Student: The target is Glutaredoxin domain-containing protein, from Planctomycetota.
Target sequence: MNPTGELLVFTQETCPKCDEAKKKLKAAGMEYKEIRVDTIEGRAEFALHISSINTTPAFYYNGAEYRKVEDVLKQRGK
Starting binder, the first reference: SDREAQRLVDRRVREIRKALAPIDRVVGGMSRSQVENAAVTAIRMAKNDAEGKQVFEAVMERLVKKAPALEPVYRRIKRALFHS

The two are predicted to dock like this:
């Protein structure tokens, strides 16, 4: 179960878009928890939070899933 | 072959959906569709069959903790998927 206010970023190895998203989050000063879907536990967490996205990166924030880091950044401070 | 692996995945997805079909709309605050999607995602994203089993079990154990009524369905699915 994911606490309210925690940003989950689902990533995998060899993922340029994941690397770019993490850079953007760090540059914006937005804290996040990275969940590697290369692991059994990460795959399970992905399956429990993400319903309509089947690619990485994927983002889960305040009960909603997002495909683009920019859309998550719009939610910052709300 | 890749085609044979895909047929196995598709068969397993059908078994999951079949086992969940009798469940009413809401179990422990979750819809059948939410439970189904989590279980199906576990199978479809797996790199191989052994990983698929492990991820599926991890997902279902978490769901059963939230909704104990799923335990009999979980046991039925596990038996159907991993005993042939």
């Amino acid at each position: 179960m994911n606490p309210t206010g925690e940003l989950l970023v689902f990533t995998q190895e060899t993922c340029p878009k994941c690397d770019e998203a993490k850079k953007k989050l760090k540059a914006a000063g937005m804290e996040y928890k990275e969940i590697r879907v290369d692991t059994i536990e990460g795959r399970a967490e992905f399956a429990l939070h993400i319903s309509s996205i089947n690619t990485t990166p994927a983002f889960y924030y305040n009960g909603a899933e997002y495909r683009k880091v920019e859309d998550v950044l719009k939610q910052r401070g709300k | 072959s890749d085609r044979e692996a895909q047929r196995l995945v598709d068969r397993r997805v059908r078994e999951i959906r079949k086992a969940l079909a009798p469940i009413d709309r809401v179990v422990g605050g979750m819809s059948r569709s939410q439970v189904e999607n989590a279980a199906v995602t576990a199978i479809r994203m797996a790199k191989n069959d052994a990983e698929g089993k492990q991820v599926f079990e991890a997902v279902m154990e978490r769901l059963v903790k939230k909704a104990p009524a799923l335990e009999p369905v979980y046991r039925r699915i596990k038996r159907a998927l991993f005993h042939s």
Everything said here about structure or binding is computed, not measured. Trial 1 makes the substitutions N37D/A38G/E51K. What do they change?

Tutor: In the reference, Asn37 on binder helix 2 rests against the target's Ser51, and its neighbour Ala38 only grazes Ala47 and Leu48. Glu51, on binder helix 3, forms a salt bridge with the target's Arg43. The triple variant is predicted to weaken binding, so the reference stays. The model offers no reliable placement for the new side chains. One plausible reason is charge: Lys51 would bring a positive group towards Arg43, where a negative one had been. The three substitutions are not separated, though.

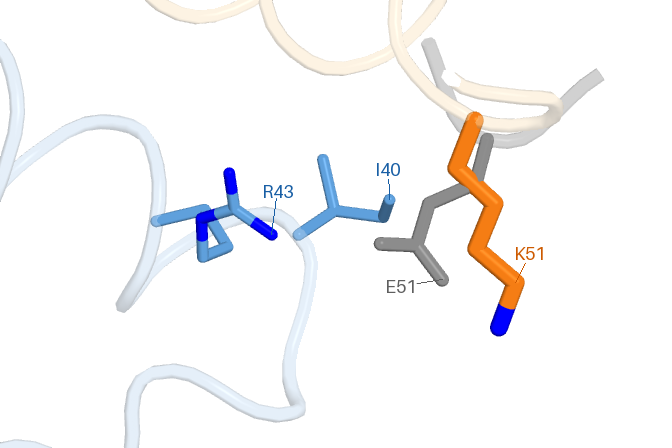
E51K in trial 1: the old binder side chain is gray, the new one orange, and the target's Ile40 and Arg43 blue. Only one of the repeated predictions is pictured each time, with dashes for its possible hydrogen bonds; the description keeps to bonds found in a majority of the models.

Student: Trial 2 is M45D/A46E/R62W. What were those residues doing?

Tutor: Met45, at the end of helix 2, lies against the target's Phe46, and its backbone hydrogen-bonds to Arg43. Ala46, in the loop that follows, is just within reach of Arg43. Arg62 on helix 3 covers the target's Ala44 and Leu48 and pairs with Glu45. The variant is inferior by the score, and by a wide margin; it is dropped. Its interface can't be read with confidence, but Trp62 has no charge with which to answer Glu45, which may be part of the loss.

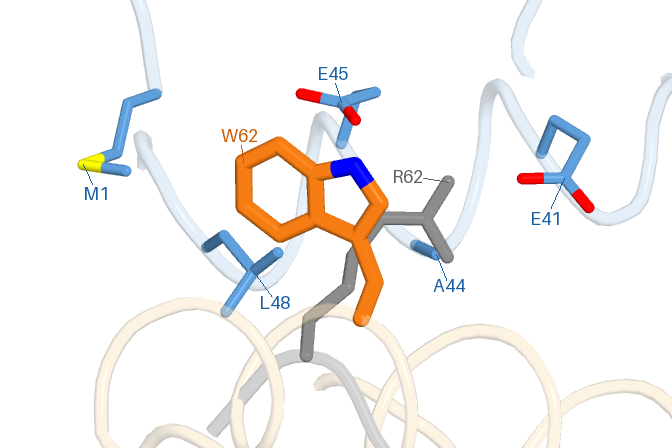
R62W in trial 2, laid onto the earlier design's pose, with the target's Met1, Glu41, Ala44, Glu45 and Leu48.

Student: Trial 3 puts two aromatics in, A46W/V59Y. What did the small residues touch?

Tutor: Ala46 has its slight contact with the target's Arg43, and Val59, on helix 3, sits against Ala44. The pair is expected to reduce affinity strongly, and the reference is kept. No dependable pose shows where the rings go. Both are far bulkier than what they replace, so crowding is a fair guess, without saying which one matters more.

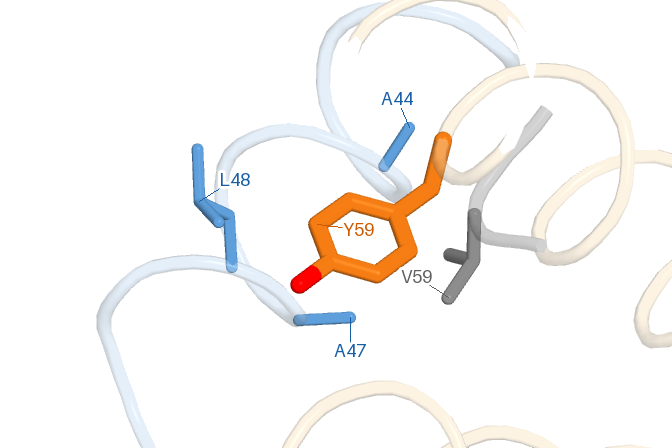
V59Y in trial 3, with the target's Ala44, Ala47 and Leu48.

Student: Trial 4 is a single substitution, V55I. What is at stake there?

Tutor: Val55 is on helix 3, against the target's Ile40 and Arg43. Ile55 is predicted to strengthen binding, and the variant becomes the reference. In the new model Ile55 keeps Arg43 but not the listed contact with Ile40. Elsewhere, the binder's Met30 meets the target's Met1, Met45 adds Arg43, and Val59 adds Leu48. The slightly larger greasy side chain may settle the helix a little differently. Because nothing else changed, the gain belongs to this substitution.

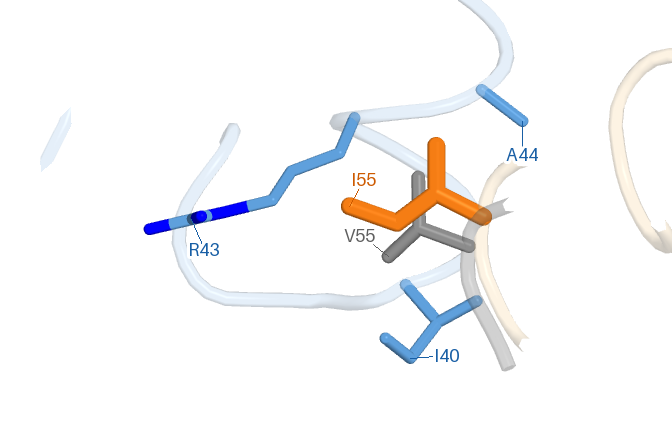
V55I in trial 4, with the target's Ile40, Arg43 and Ala44.

Student: Trial 5 applies M45D/R62W to that reference. What do they replace?

Tutor: Met45 now touches the target's Arg43 and Phe46, while Arg62 still covers Ala44 and Leu48 and pairs with Glu45. By the score the variant is much inferior, and it is set aside. The new contacts can't be trusted. Again the lost partner for Glu45 is a likely factor, though Asp45 also swaps a greasy side chain for a charged one beside Phe46. Leaving Ala46 alone does not rescue this pair.

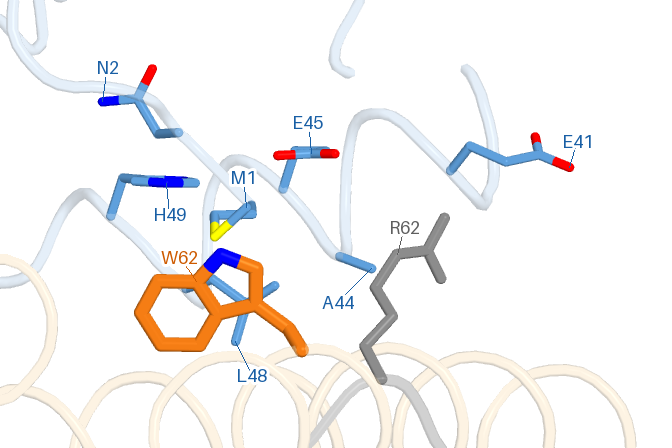
R62W in trial 5, with the target's Met1, Asn2, Glu41, Ala44, Glu45, Leu48 and His49.

Student: In trial 6 the substitutions are A38L/Q54F/K66E. Where do they sit?

Tutor: Ala38 on helix 2 rests on the target's Leu48. Gln54 and Lys66 are both on helix 3, the first against Ile40 and the second against Met1. Affinity is expected to fall sharply, so nothing is carried forward. No clear interface emerges. Leu38 and Phe54 are both larger than the originals and may not fit the space, but the trial can't divide the blame.

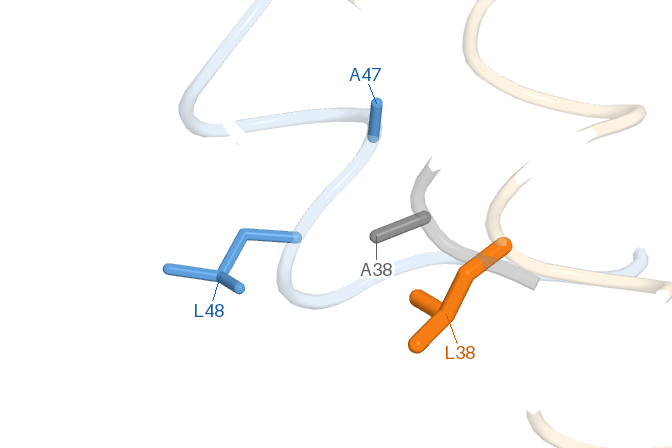
A38L in trial 6, with the target's Ala47 and Leu48.

Student: And trial 7, M30T/A38N/M45W?

Tutor: Met30, in a binder loop, touches the target's Met1; Ala38 touches Leu48; Met45 touches Arg43 and Phe46. Together the changes are predicted to weaken binding greatly, and the reference survives. The model is unsure of the resulting pose. Asn38 places a polar group against greasy Leu48, a poor match in principle, while Trp45 is much bulkier than Met. Either could contribute.

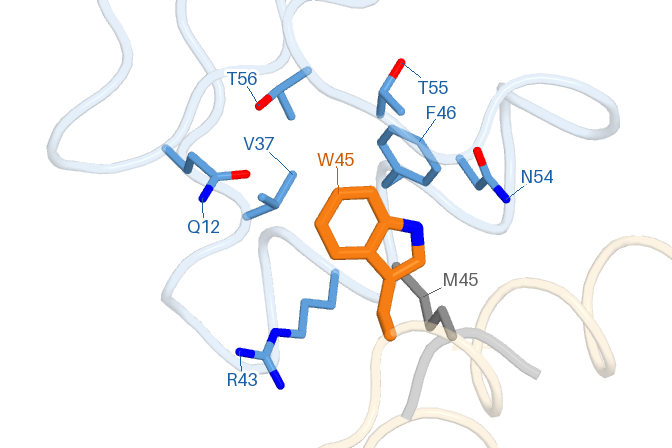
M45W in trial 7, with the target's Gln12, Val37, Arg43, Phe46, Asn54, Thr55 and Thr56.

Student: Trial 8 brings T41I/R62N. What do we have before the change?

Tutor: Thr41 on helix 2 lies against the target's Ala47, and Arg62 has its salt bridge with Glu45 plus contacts with Ala44 and Leu48. The double variant comes out far inferior by the score and is rejected, with no trustworthy contacts to report. Asn62 is short and uncharged, so it cannot replace Arg's pairing with Glu45. What Ile41 does on its own remains unknown.

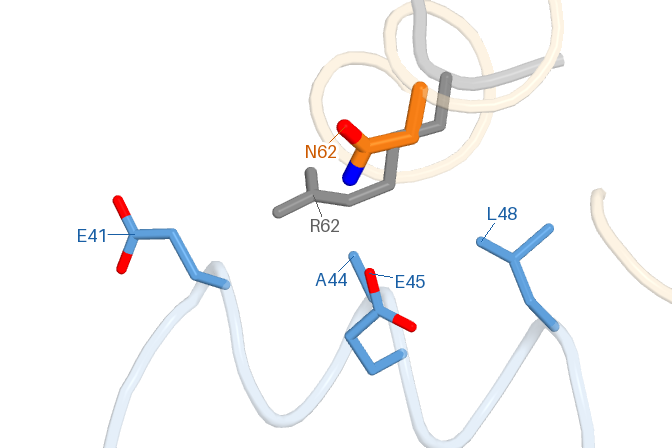
R62N in trial 8, laid onto the earlier design's pose, with the target's Glu41, Ala44, Glu45 and Leu48.

Student: Trial 9 keeps both side chains greasy, V59I/R62M. What do they start from?

Tutor: Val59 touches the target's Ala44 and Leu48, and Arg62 touches the same two while pairing with Glu45. A large loss of affinity is expected, and the reference does not move. The pose is uncertain. Met62 could still cover greasy neighbours but has no charge for Glu45, which suggests that coverage alone is not enough. Ile59 may share the blame.

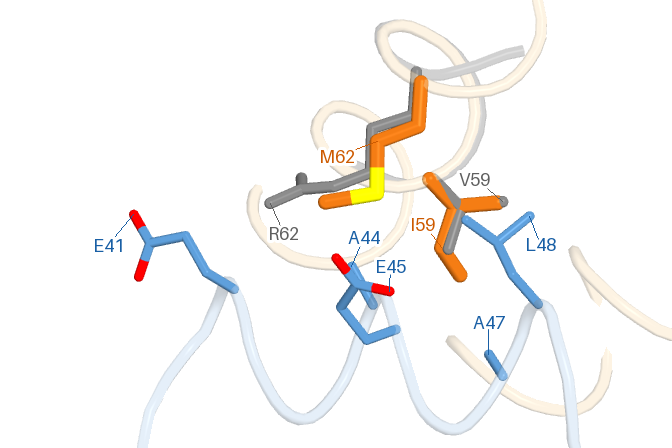
R62M and V59I in trial 9, with the target's Glu41, Ala44, Glu45, Ala47 and Leu48.

Student: Trial 10 is A58L/V59L/K66R. What about those three on helix 3?

Tutor: Ala58 only skims the target's Ile40 and Ala44, Val59 sits on Ala44 and Leu48, and Lys66 meets Met1. The combination is predicted to weaken binding by a large amount and goes no further. The model places none of the three securely. Two neighbouring Leu residues add bulk at once, so crowding is possible, but this trial cannot say whether either would be accepted alone.

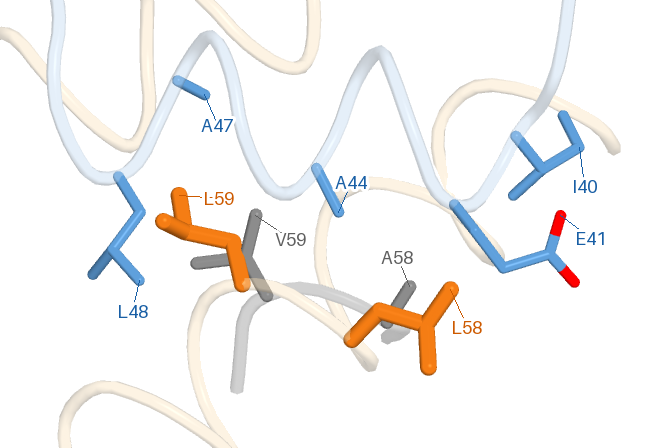
V59L and A58L in trial 10, with the target's Ile40, Glu41, Ala44, Ala47 and Leu48.

Student: Trial 11 looks away from the interface: R12Q/R25K/E71R. Does any of them touch the target?

Tutor: None has a steady target contact: Arg12 is on helix 1, Arg25 in a loop and Glu71 on helix 4. Still, the variant is superior by the score and becomes the reference. The new residues don't touch the target either, so the contacts leave the gain unexplained, and it belongs to the three as a set.

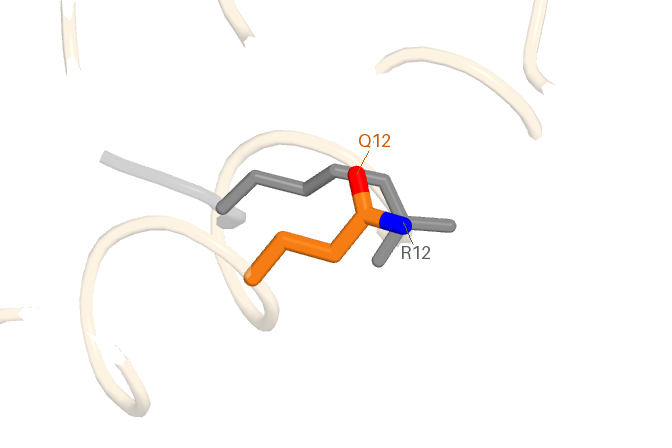
R12Q in trial 11; no target residue is close enough to be drawn.

Student: On that reference, trial 12 tries A38I/E51K/R62K. What do the old residues do?

Tutor: Ala38 touches the target's Leu48, Glu51 pairs with Arg43, and Arg62 pairs with Glu45 while resting on Leu48. The outcome is a steep predicted drop in binding, and the substitutions are discarded without a readable interface. Lys62 keeps its positive charge, so lost charge at 62 is not the obvious culprit here. Lys51, facing Arg43 with like charge, is the simpler suspect.

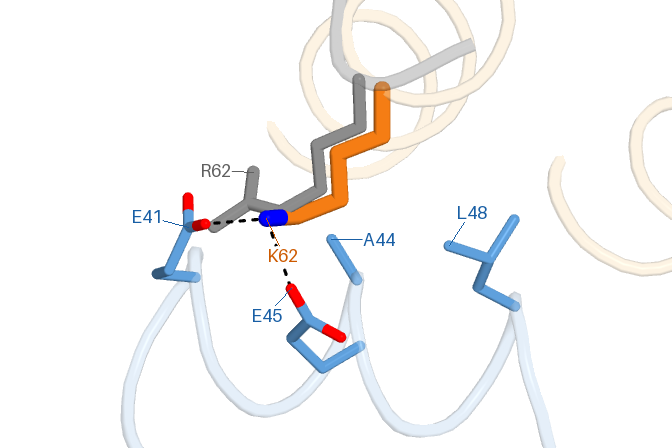
R62K in trial 12, with the target's Glu41, Ala44, Glu45 and Leu48.

Student: Trial 13 is I55W/K66N. What does Ile55 touch by now?

Tutor: It lies against the target's Ile40 and Arg43, and Lys66 is near Met1. The pair is expected to reduce affinity severely, so Ile55 and Lys66 both stay. No confident new contacts are available. Trp is much larger than Ile and may overfill the site, although K66N came along with it.

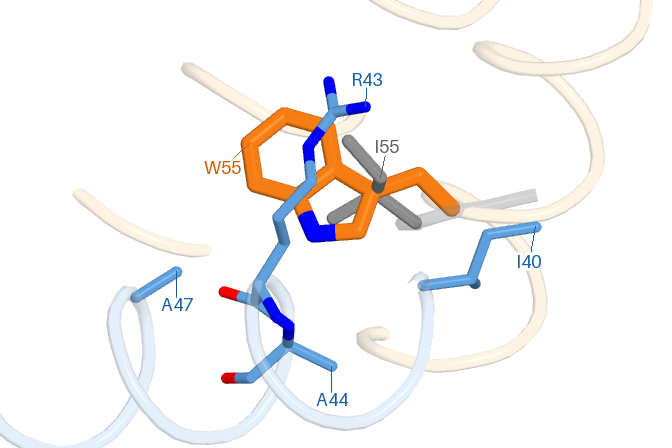
I55W in trial 13, with the target's Ile40, Arg43, Ala44 and Ala47.

Student: Trial 14 returns to position 58, with E36T/A58L. What is there beforehand?

Tutor: Glu36 on helix 2 has no steady target contact, and Ala58 barely reaches Ile40 and Ala44. This variant is predicted to strengthen binding, and both substitutions enter the reference. Leu58 now rests firmly on the target's Ile40 and Ala44, as a longer greasy side chain plausibly would. Asn37 regains Ser51, Glu51 adds Ile40 and Ile55 adds Ala44, while Gln54 loses Ile40. Thr36 still touches nothing, but its share of the gain is untested. Leu58 also appeared in trial 10, so its company seems to matter.

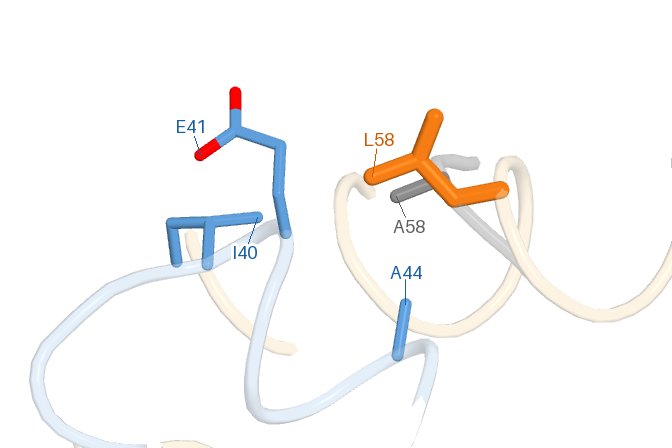
A58L in trial 14, with the target's Ile40, Glu41 and Ala44.

Student: Trial 15 is R11W/K47R. Isn't Lys47 close to a like charge?

Tutor: Yes, this loop residue is near the target's Arg43, while Arg11 on helix 1 has no steady contact. The variant is superior by the score and becomes the reference. Arg47 remains close to the like charge but now also packs against Arg43; its larger side chain may offer more surface for that. Trp11 touches no target residue, and the two effects are not separated.

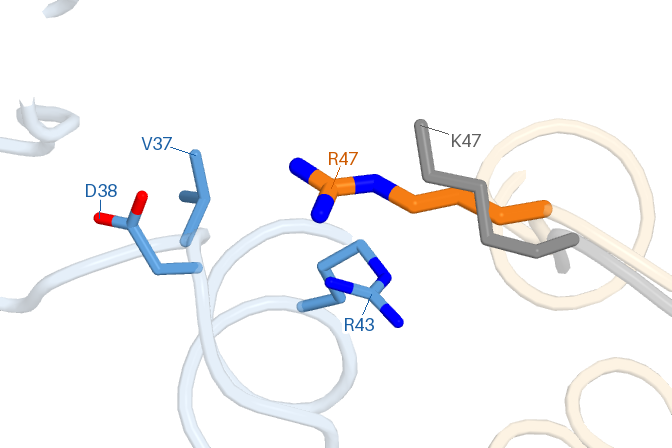
K47R in trial 15, with the target's Val37, Asp38 and Arg43.

Student: Trial 16 makes N37F/M45F/R62K. What do they replace?

Tutor: Asn37 touches the target's Ser51. Met45 touches Arg43 and Phe46, with its backbone hydrogen-bonded to Arg43. Arg62 pairs with Glu45 and rests on Leu48. Binding is predicted to be much weaker, and the reference holds. The pose is unclear; two rigid aromatic rings in place of slimmer side chains may be hard to fit, but Lys62 could matter too.

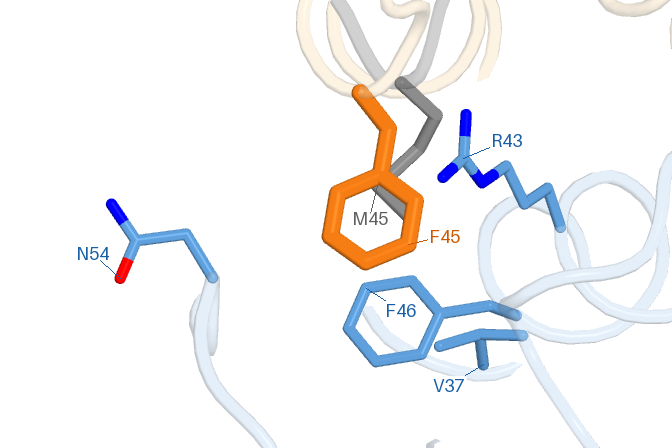
M45F in trial 16, with the target's Val37, Arg43, Phe46 and Asn54.

Student: Trial 17 is L58I/V59Y/R62W. What does that stretch of helix 3 hold?

Tutor: Leu58 covers the target's Ile40 and Ala44, Val59 covers Ala44 and Leu48, and Arg62 pairs with Glu45 beside Leu48. The triple variant is far inferior by the score, and none of it is kept. There is no reliable new interface. Losing the charge opposite Glu45 is one likely cost, with Tyr59's bulk another candidate.

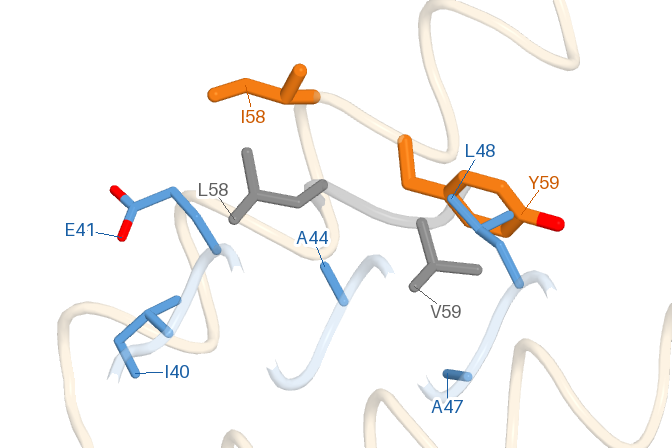
L58I and V59Y in trial 17, laid onto the earlier design's pose, with the target's Ile40, Glu41, Ala44, Ala47 and Leu48.

Student: Trial 18 keeps the negative charge at 51: E51D/E57R. What happens to the salt bridge?

Tutor: Glu51 starts with that bridge to the target's Arg43 and a contact with Ile40; Glu57 has no steady contact. The change is expected to reduce affinity by a large margin, so the reference remains. Asp51 still touches Ile40 but loses the bridge, perhaps because its side chain is shorter. Thr41 and Met45 lose Phe46, and Met45's backbone bond to Arg43 goes too, while Met30 gains Met1. Arg57 touches nothing, yet its effect isn't isolated.

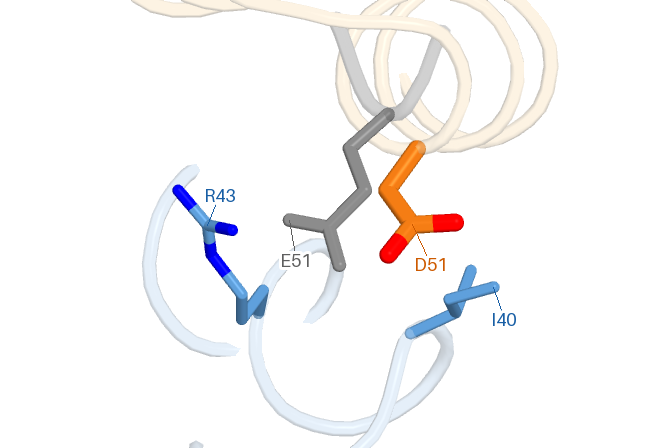
E51D in trial 18, with the target's Ile40 and Arg43.

Student: Which design is best overall?

Tutor: The one from trial 15, carrying V55I, R12Q/R25K/E71R, E36T/A58L and R11W/K47R. It is predicted to bind far better than the start.
Final binder: SDREAQRLVDWQVREIRKALAPIDKVVGGMSRSQVTNAAVTAIRMARNDAEGKQIFELVMERLVKKAPALRPVYRRIKRALFHS

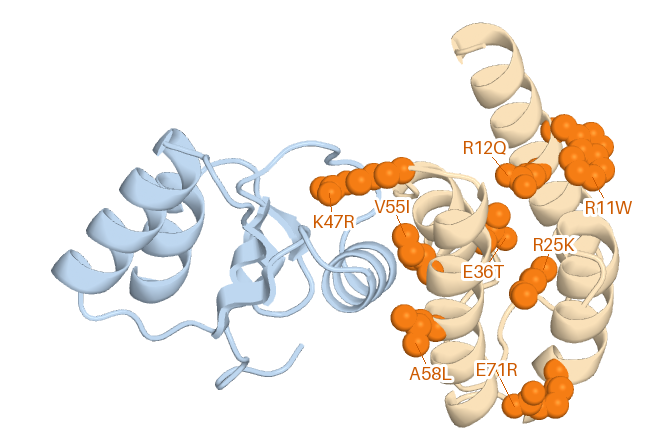
The whole final complex, with the target pale blue, the binder pale orange, and side chains that differ from the start as orange spheres.

Student: So what does this target want from a binder?

Tutor: The predictions favor a greasy strip on helix 3 flanked by matched charges. Ile55 is the clearest lesson, since it beat Val alone; Trp there lost in company. Leu58 looks useful against the target's Ile40 and Ala44, and Val59 is best left as it is, because Ile, Leu and Tyr all appeared in losing combinations.

For charge, keep Glu51 facing the target's Arg43 and Arg62 facing its Glu45. Lys and Asp at 51, and Trp, Asn, Met and Lys at 62, all came in variants that lost, so both charge and side-chain shape may count. Arg47 is acceptable near Arg43 despite the like charge.

On helix 2, favor small Ala38 by Leu48 and flexible, greasy Met45 by Phe46. Avoid Gly, Leu, Asn or Ile at 38, and Asp, Trp or Phe at 45. Most of these warnings come from joint substitutions, so they are cautions rather than proofs. Some gains also came with changes far from the target, which the contacts cannot explain.